# Fitting a nanobody to a PAS domain S-box protein

How does a binder cover exposed hydrocarbon when charged side chains lie all around it? That is the problem posed by a largely helical site on a PAS domain S-box protein from Bacteroidota. Covering a nonpolar patch is usually favorable, but a charge that loses its water needs a new partner.

Target: MIDLRESQRVKALLENSPENFEQIIEETSLAICVTNQHGNYSAVNENYLRLYGYERDEMIGASFLIVVPEDDQDRLQDLHDIFMKLKDEIMRNWEVKNKDGHTFTISADAGFSPDIMGQPHKVTFIWPDDESDQRRMRER

Starting nanobody: EVQLQASGGGLVQAGGSLRLSCAASRSISGILYDGWYRQAPGKQRELVASINGFDKLKYPDSVKGRFAISRDNAENTVYLQMNSLKPEDTAVYYCNTELLNGRQFWGQGTQVTVSS

Folding the sequences together gives this model.
């Protein structure tokens, strides 16, 4: 289960100093991605890269749907679009896939930022449910 | 606990119309989708109409232009208007509500039978 105290701490730092977002998202145990209004990655932290098995330049600019099973892609795109409009933060569980196509479950929290790179973004905070996926996220 | 009650099915001749209703036992907040699904014997359940929390509508090509979903929030009811019915529309129809948090509610099915 994701630690909502930690996601809230990071949200507060991003609100106060959005220009420092790249450093802020790295100083946490959570996996974090930052998506623009269309759902394309503007930034990810190292935990996110290790969790999903991608290189940074493979993710930046790509759709977040690359980590979403095909049957769920329309649903998650709709959810992202609704979030960008309502700005409602929701803790929710998802089945996701890594680069190799292996599926696993996560818990997620989200926050809205109007100011990252001067544009509206969704910031998603992720914690994998299984200890093996948690260990892989932490290992170098 | 929210309960959904689907009604309005029946026997109709090809070219006819039916209106299905899905009444919720109480008001529901945080809706991602309201939808209608159908399942014919030996086939998988398929979506036939959905309306999201901002009234964006989706229909598969097989029913587009013939079916219309609508929602009455004051009555906690979702409707499916089915026009120009074909024998291929024969199925049990189910309503569903999915919340933003992923929780889902399903109604009991209502049988629609379209005779040639």
């Amino acid at each position: 289960m994701i630690d909502l105290r930690e996601s809230q701490r990071v949200k507060a730092l991003l609100e106060n100093s959005p220009e420092n977002f790249e450093q802020i998202i790295e100083e946490t145990s959570l996996a974090i991605c930052v998506t623009n209004q269309h759902g394309n990655y503007s930034a990810v932290n190292e935990n996110y890269l290790r969790l999903y098995g991608y290189e940074r330049d493979e993710m930046i600019g790509a759709s977040f749907l690359i980590v979403v099973p095909e049957d769920d892609q329309d649903r998650l795109q709709d959810l992202h679009d609704i979030f960008m409009k309502l700005k409602d933060e929701i803790m929710r569980n998802w089945e996701v896939k890594n680069k190799d196509g292996h599926t696993f479950t996560i818990s997620a929290d989200a926050g809205f930022s109007p100011d990252i790179m001067g544009q509206p973004h969704k910031v998603t905070f992720i914690w994998p449910d299984d200890e093996s996926d948690q260990r892989r996220m932490r290992e170098r | 606990e929210v309960q959904l009650q689907a009604s309005g099915g029946g026997l109709v001749q090809a070219g006819g119309s039916l209106r299905l209703s899905c009444a919720a036992s109480r008001s529901i907040s945080g809706i991602l989708y309201d939808g209608w699904y159908r399942q014919a014997p030996g086939k998988q359940r398929e979506l036939v109409a959905s309306i999201n929390g901002f009234d964006k509508l989706k229909y598969p090509d097989s029913v587009k232009g013939r079916f219309a979903i609508s929602r009455d929030n004051a009555e906690n009811t979702v409707y499916l208007q089915m026009n120009s019915l074909k024998p291929e529309d024969t199925a049990v129809y189910y309503c569903n509500t999915e919340l933003l948090n992923g929780r889902q509610f399903w109604g009991q099915g209502t049988q629609v039978t379209v005779s040639s």

Every structure and outcome here is a computed prediction, with no measured affinity behind it. Numbering runs sequentially along each chain, without an antibody scheme. Residues named below with numbers from 74 to 94 are the target's, and all others are the binder's. Each variant is built on the running best and compared with it.

## 1. Position 32

Leu32, in CDR1, rests against the target's Leu79. Does a variant with tryptophan in place of Leu32 lose affinity?

Prediction: Yes, affinity is lost. No reliable pose emerges, but the indole may be too bulky for the space that leucine fills.

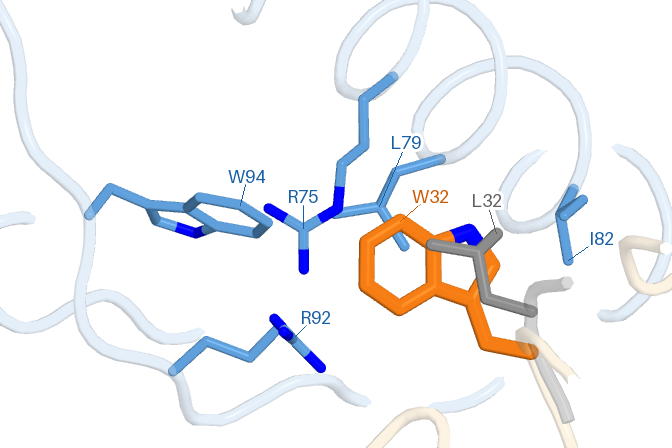
Tryptophan in place of Leu32 near Arg75, Leu79 and Ile82, with the old side chain gray, the new one orange and target residues blue. Only one of the repeated predictions is pictured each time, with dashes for its possible hydrogen bonds; the text counts only contacts that most of the models share.

## 2. Position 33

Tyr33, also in CDR1, lies against the target's Asp78 and hydrogen-bonds to it. Does histidine in place of Tyr33 reduce affinity?

Prediction: Yes, it reduces it. The binder's placement becomes uncertain. Histidine can donate a hydrogen bond, but it may be too short to supply this one.

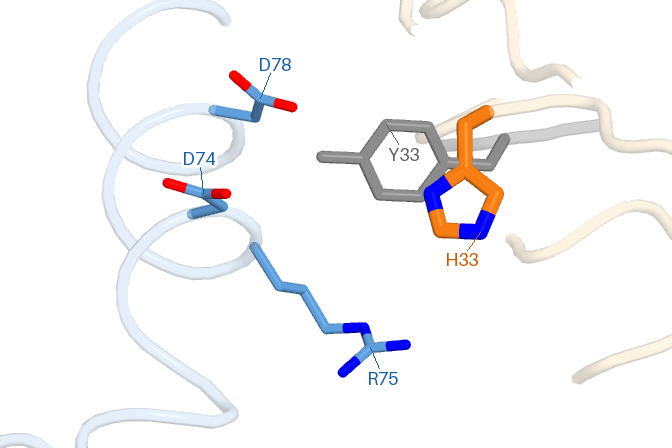
Histidine in place of Tyr33, with the target's Asp74, Arg75 and Asp78.

## 3. Position 53

Gly53, in CDR2, has no steady contact with the target. How should a variant with tyrosine in place of Gly53 rank?

Prediction: Far above the running best, which it now becomes. The ring packs on the target's Ile82 and Leu86, probably covering hydrocarbon that glycine leaves exposed. The gain comes even though Lys56 loses its salt bridge to Asp78.

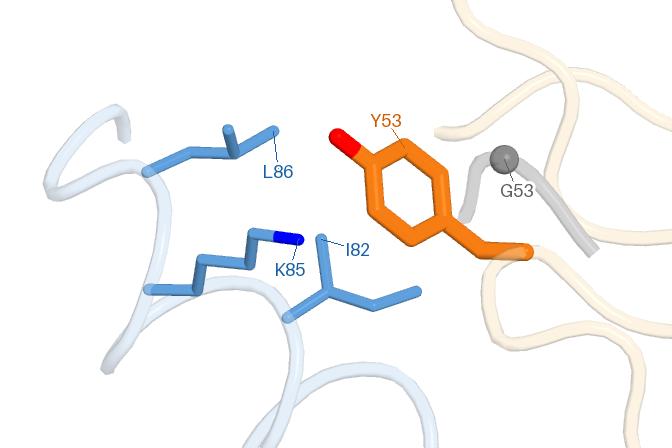
Tyrosine in place of Gly53, with the target's Ile82, Lys85 and Leu86.

## 4. Position 52

Asn52, in CDR2, only grazes the target's Asp78. How does binding shift, if at all, with aspartate in place of Asn52?

Prediction: It shifts sharply downward. The model settles on no dependable pose. Aspartate keeps the shape but trades a donor amide for a negative charge, which Asp78 would likely repel.

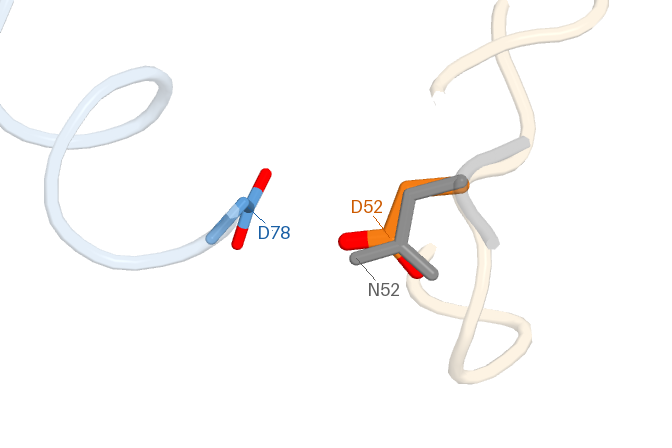
Aspartate in place of Asn52, with the target's Asp78.

## 5. Positions 100 and 101

In CDR3, Leu100 packs on the target's Ile82 and Ile90 and makes a backbone hydrogen bond to Arg92, while Asn101 brushes Ile90 and Arg92. Were the binder to carry glutamine in place of Leu100 and serine in place of Asn101, how would it fare?

Prediction: Likely far better, and this becomes the running best. Gln100 keeps leucine's contacts and adds Leu79, while Ser101 remains marginal. Tyr53 leaves Leu86, and Phe54 leaves Lys85. Glutamine may suit a nonpolar patch with polar borders, but neither replacement can be credited alone.

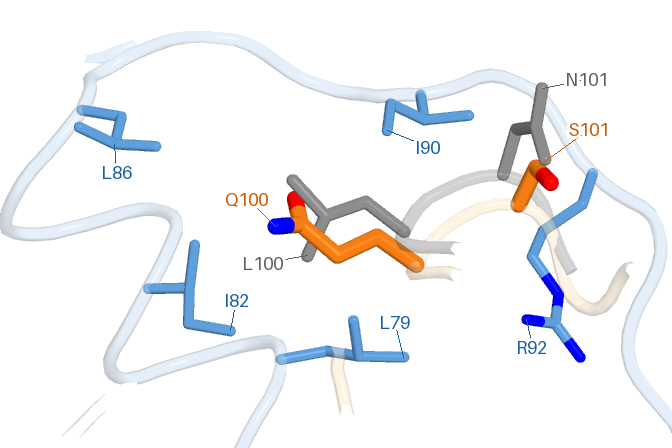
Glutamine in place of Leu100 and serine in place of Asn101, with the target's Leu79, Ile82, Ile90 and Arg92.

## 6. Position 53

Tyr53 now packs on the target's Ile82. Does a variant with isoleucine in place of Tyr53 lose affinity?

Prediction: Yes, a great deal. Isoleucine still touches Ile82, but Asn52 loses a hydrogen bond it had formed to Asp78, Gln100 leaves Ile82, and Phe54 moves from Asp81 to Lys85. The Lys56 salt bridge returns without rescuing the design. A branched side chain may seat the loop differently from a flat ring.

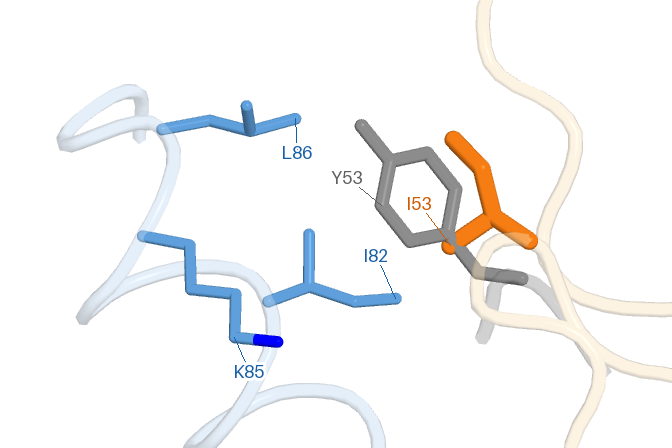
Isoleucine in place of Tyr53, with the target's Ile82, Lys85 and Leu86.

## 7. Positions 33 and 98

Tyr33 holds the target's Asp78, and Glu98 in CDR3 forms a salt bridge with Arg75. Do leucine in place of Tyr33 and glutamine in place of Glu98 reduce affinity?

Prediction: Yes, greatly. No trustworthy pose is found. Leucine cannot donate a hydrogen bond and glutamine has no charge, so either replacement, or both, could be responsible.

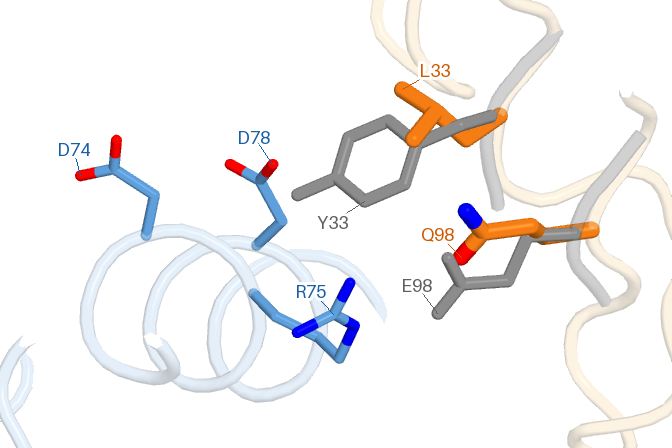
Leucine in place of Tyr33 and glutamine in place of Glu98, laid onto the earlier pose beside Asp74, Arg75 and Asp78.

## 8. Position 52

In the running best, Asn52 hydrogen-bonds to the target's Asp78. How should a variant with isoleucine in place of Asn52 rank?

Prediction: Far below the running best. Its pose is unresolved. Aspartate and isoleucine both lack a side-chain donor, which suggests that asparagine's amide matters here.

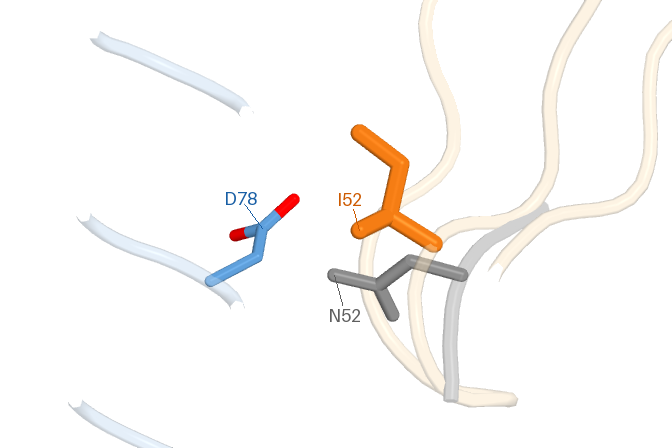
Isoleucine in place of Asn52, laid onto the earlier pose beside Asp78.

## 9. Position 101

Ser101 makes only glancing contact with the target's Ile90 and Arg92. Which way, if any, does binding move with tyrosine in place of Ser101?

Prediction: Steeply downward. Yet Tyr101 packs on Glu89 and Ile90 and hydrogen-bonds to the Glu89 backbone, while Tyr53 regains Leu86 and Phe54 regains Lys85. These added contacts do not explain the loss.

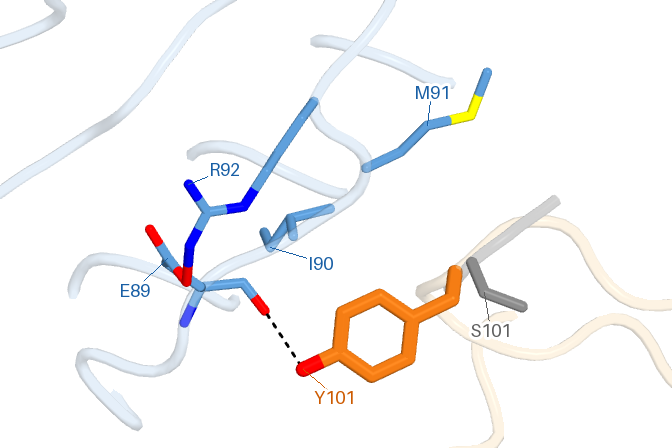
Tyrosine in place of Ser101, with the target's Glu89, Ile90, Met91 and Arg92.

## 10. Position 30

Gly30, in CDR1, makes no lasting contact with the target. Were the binder to carry arginine in place of Gly30, how would it fare?

Prediction: Likely better, and this becomes the running best. Arg30 forms a salt bridge with Asp88 and packs on Ile90, both in a target loop. A long aliphatic stem with a positive tip plausibly suits these two neighbors at once.

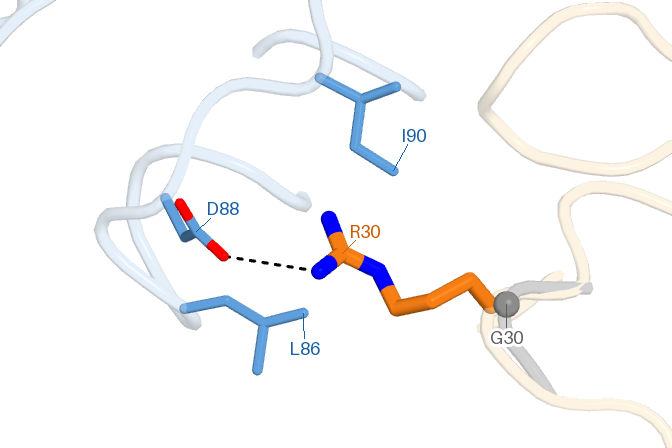
Arginine in place of Gly30, with the target's Leu86, Asp88 and Ile90.

## 11. Position 53

Tyr53 still rests on the target's Ile82. Does a variant with phenylalanine in place of Tyr53 lose affinity?

Prediction: No, affinity is about the same, and tyrosine stays. Phe53 packs on Ile82 and Leu86. Taken with the isoleucine result, this suggests that the aromatic ring matters and the hydroxyl is dispensable.

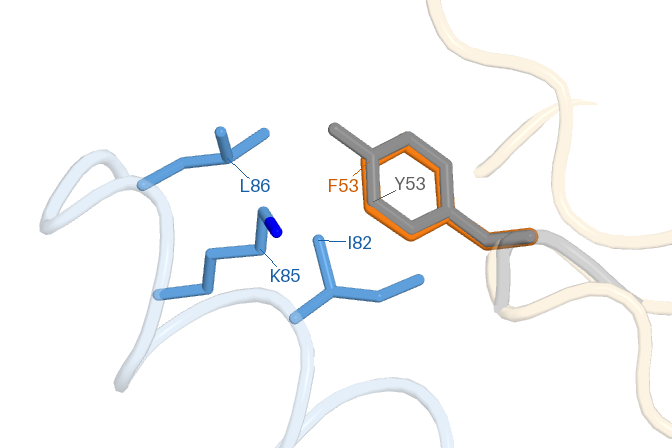
Phenylalanine in place of Tyr53, with the target's Ile82, Lys85 and Leu86.

## 12. Positions 33 and 100

Tyr33 bonds to the target's Asp78, while Gln100 packs on Leu79 and Ile82 and makes its backbone bond to Arg92. Do arginine in place of Tyr33 and alanine in place of Gln100 reduce affinity?

Prediction: Yes, substantially. Arg33 merely skims Arg75, and Ala100 keeps only the backbone bond. Arg30 leaves Ile90, although Leu32 gains Asp78 and Ser101 gains a backbone bond to Arg92. Both replacements give up packing, so either could account for the drop.

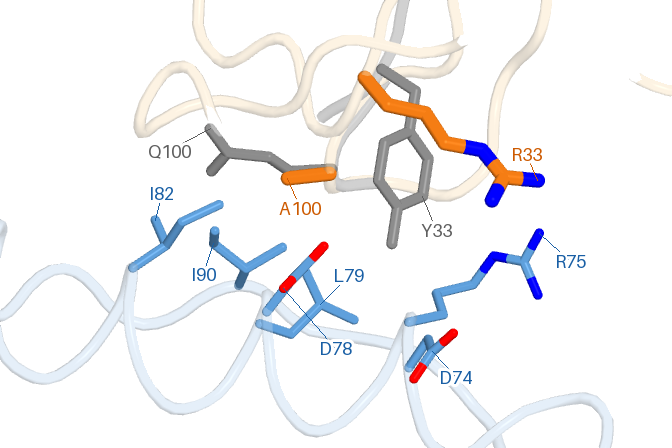
Arginine in place of Tyr33 and alanine in place of Gln100, with the target's Arg75, Asp78, Leu79 and Ile82.

## 13. Position 32

Leu32 now lies against the target's Arg75 and Leu79. How should a variant with tyrosine in place of Leu32 rank?

Prediction: Far below the running best. Tyr32 packs on Arg75 and Asp78 and hydrogen-bonds to the latter, but leaves Leu79. Phe54 also meets Asp78, while Tyr33 loses it and Lys58 loses a salt bridge to Asp74. The new ring seems to displace its neighbor, and, as with tryptophan, bulk may be the trouble.

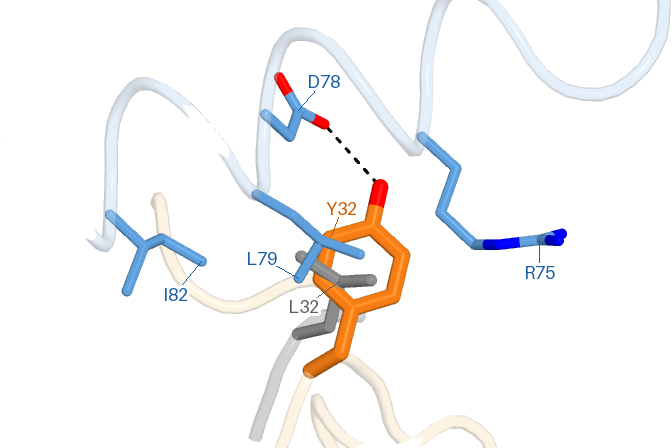
Tyrosine in place of Leu32, with the target's Arg75, Asp78, Leu79 and Ile82.

## 14. Position 54

Phe54, in CDR2, packs on the target's Asp81 and Ile82. How does binding shift, if at all, with aspartate in place of Phe54?

Prediction: It shifts far downward. Asp54 finds no stable partner, and Tyr53 picks up packing on Asp78 as Tyr33 loses it. The likely costs are less cover over Ile82 and a negative charge near the target's aspartates.

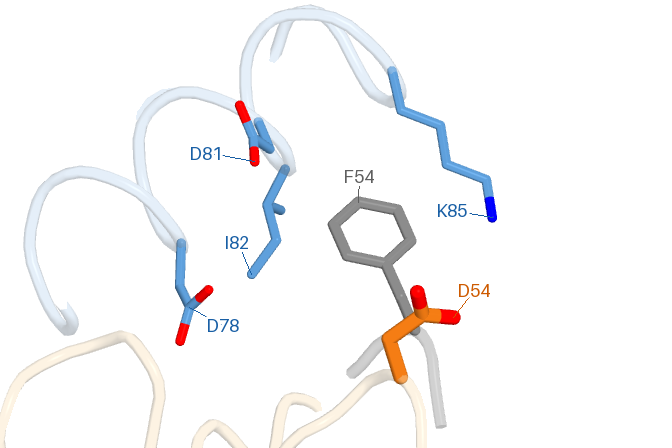
Aspartate in place of Phe54, with the target's Asp78, Asp81, Ile82 and Lys85.

## 15. Positions 30 and 33

Arg30 engages the target's Asp88 and Ile90, and Tyr33 engages Asp78. Were the binder to carry leucine in place of Arg30 and histidine in place of Tyr33, how would it fare?

Prediction: Likely much worse. Leu30 hardly reaches Ile90 and cannot form a salt bridge, and His33 makes no steady contact. Histidine was unfavorable on its own earlier, so leucine's share of the loss is unclear.

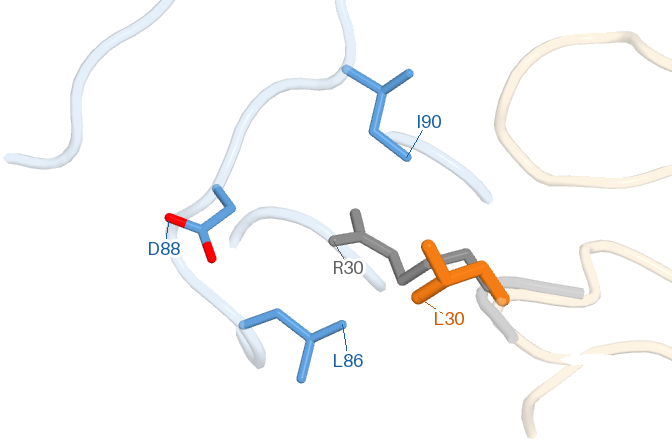
Leucine in place of Arg30, with the target's Leu86, Asp88 and Ile90.

## 16. Positions 53 and 58

In CDR2, Tyr53 covers the target's Ile82, and Lys58 pairs with Asp74. Does a variant with arginine in place of Tyr53 and tyrosine in place of Lys58 lose affinity?

Prediction: Yes, heavily. Arg53 packs on Leu86 instead, and Tyr58 has no steady partner. Phe54 moves from Asp81 to Lys85 and Leu86, Arg30 leaves Ile90, and Lys56 bridges to Asp78 again. Losing the ring, the Asp74 salt bridge or both may be to blame.

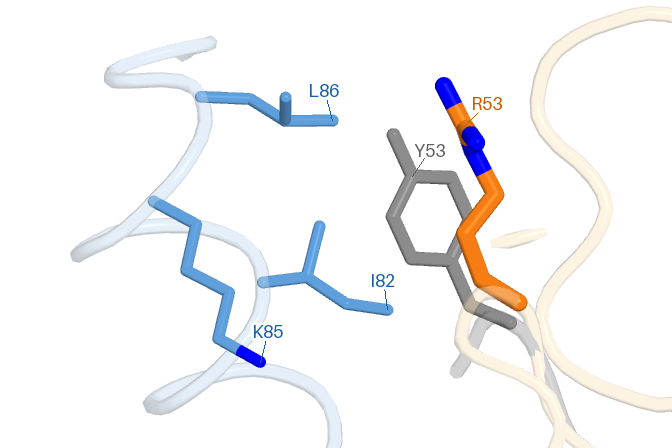
Arginine in place of Tyr53, with the target's Ile82, Lys85 and Leu86.

## 17. Positions 32 and 53

Leu32 packs on the target's Arg75 and Leu79, and Tyr53 on Ile82. Do histidine in place of Leu32 and methionine in place of Tyr53 reduce affinity?

Prediction: Yes, severely. The model cannot place the binder with confidence. A polar ring beside Leu79 and a flexible chain over Ile82 could each contribute.

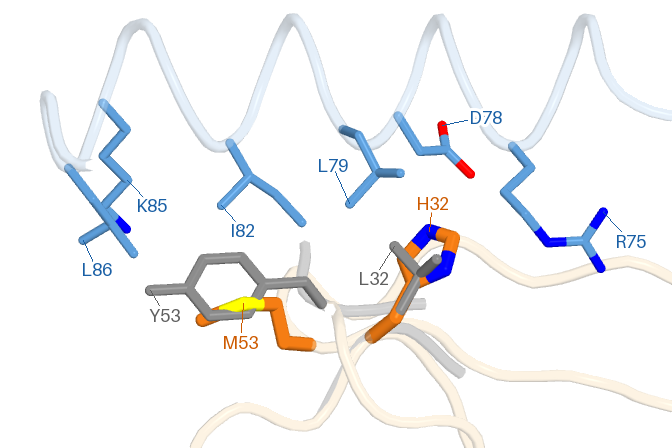
Histidine in place of Leu32 and methionine in place of Tyr53, laid onto the earlier pose beside Arg75, Leu79 and Ile82.

## 18. Positions 32 and 33

Together, Leu32 and Tyr33 cover the target's Arg75, Asp78 and Leu79. How should a variant with serine in place of Leu32 and arginine in place of Tyr33 rank?

Prediction: Far below the running best. Neither new side chain holds a contact, the pose shifts, and Gln100 leaves Leu79. The original pair probably helps fix the binder's position, though their separate shares cannot be read here.

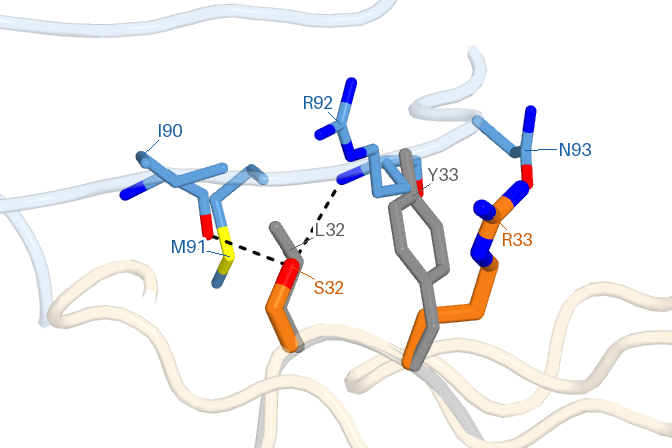
Serine in place of Leu32 and arginine in place of Tyr33, with the old binder laid onto the new pose beside Ile90, Met91, Arg92 and Asn93.

## What this target wants

The best design overall is variant 10, which carries Arg30, Tyr53, Gln100 and Ser101. It is predicted to bind far better than the starting nanobody, with a confidently modelled interface.

Final nanobody: EVQLQASGGGLVQAGGSLRLSCAASRSISRILYDGWYRQAPGKQRELVASINYFDKLKYPDSVKGRFAISRDNAENTVYLQMNSLKPEDTAVYYCNTELQSGRQFWGQGTQVTVSS

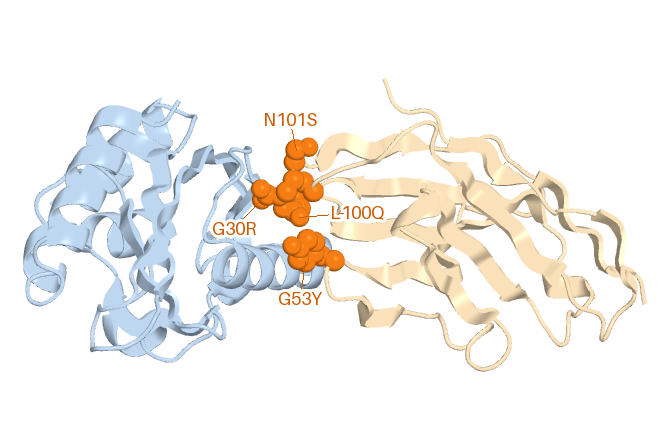
The whole final complex, with the target pale blue, the binder pale orange and the side chains that differ from the start as orange spheres.

The predictions favor covering the target's Leu79 and Ile82 with side chains of the right shape: leucine at binder position 32, tyrosine or phenylalanine at 53, and phenylalanine at 54. Gln100 covers the same patch and bonds to Arg92 through its backbone, though its benefit is seen only together with Ser101.

Around that patch, they favor partners for the target's charges. Asp78 is best served by the donors Tyr33 and Asn52, although the asparagine's bond appears in only some models. Arg30 reaches Asp88 while lying on Ile90. Glu98 pairs with Arg75 and Lys58 with Asp74, though neither is tested alone.

The predictions disfavor large rings at 32, histidine at 33, aspartate at 52 or 54, isoleucine at 52 or 53, and tyrosine at 101, even where such a replacement adds contacts.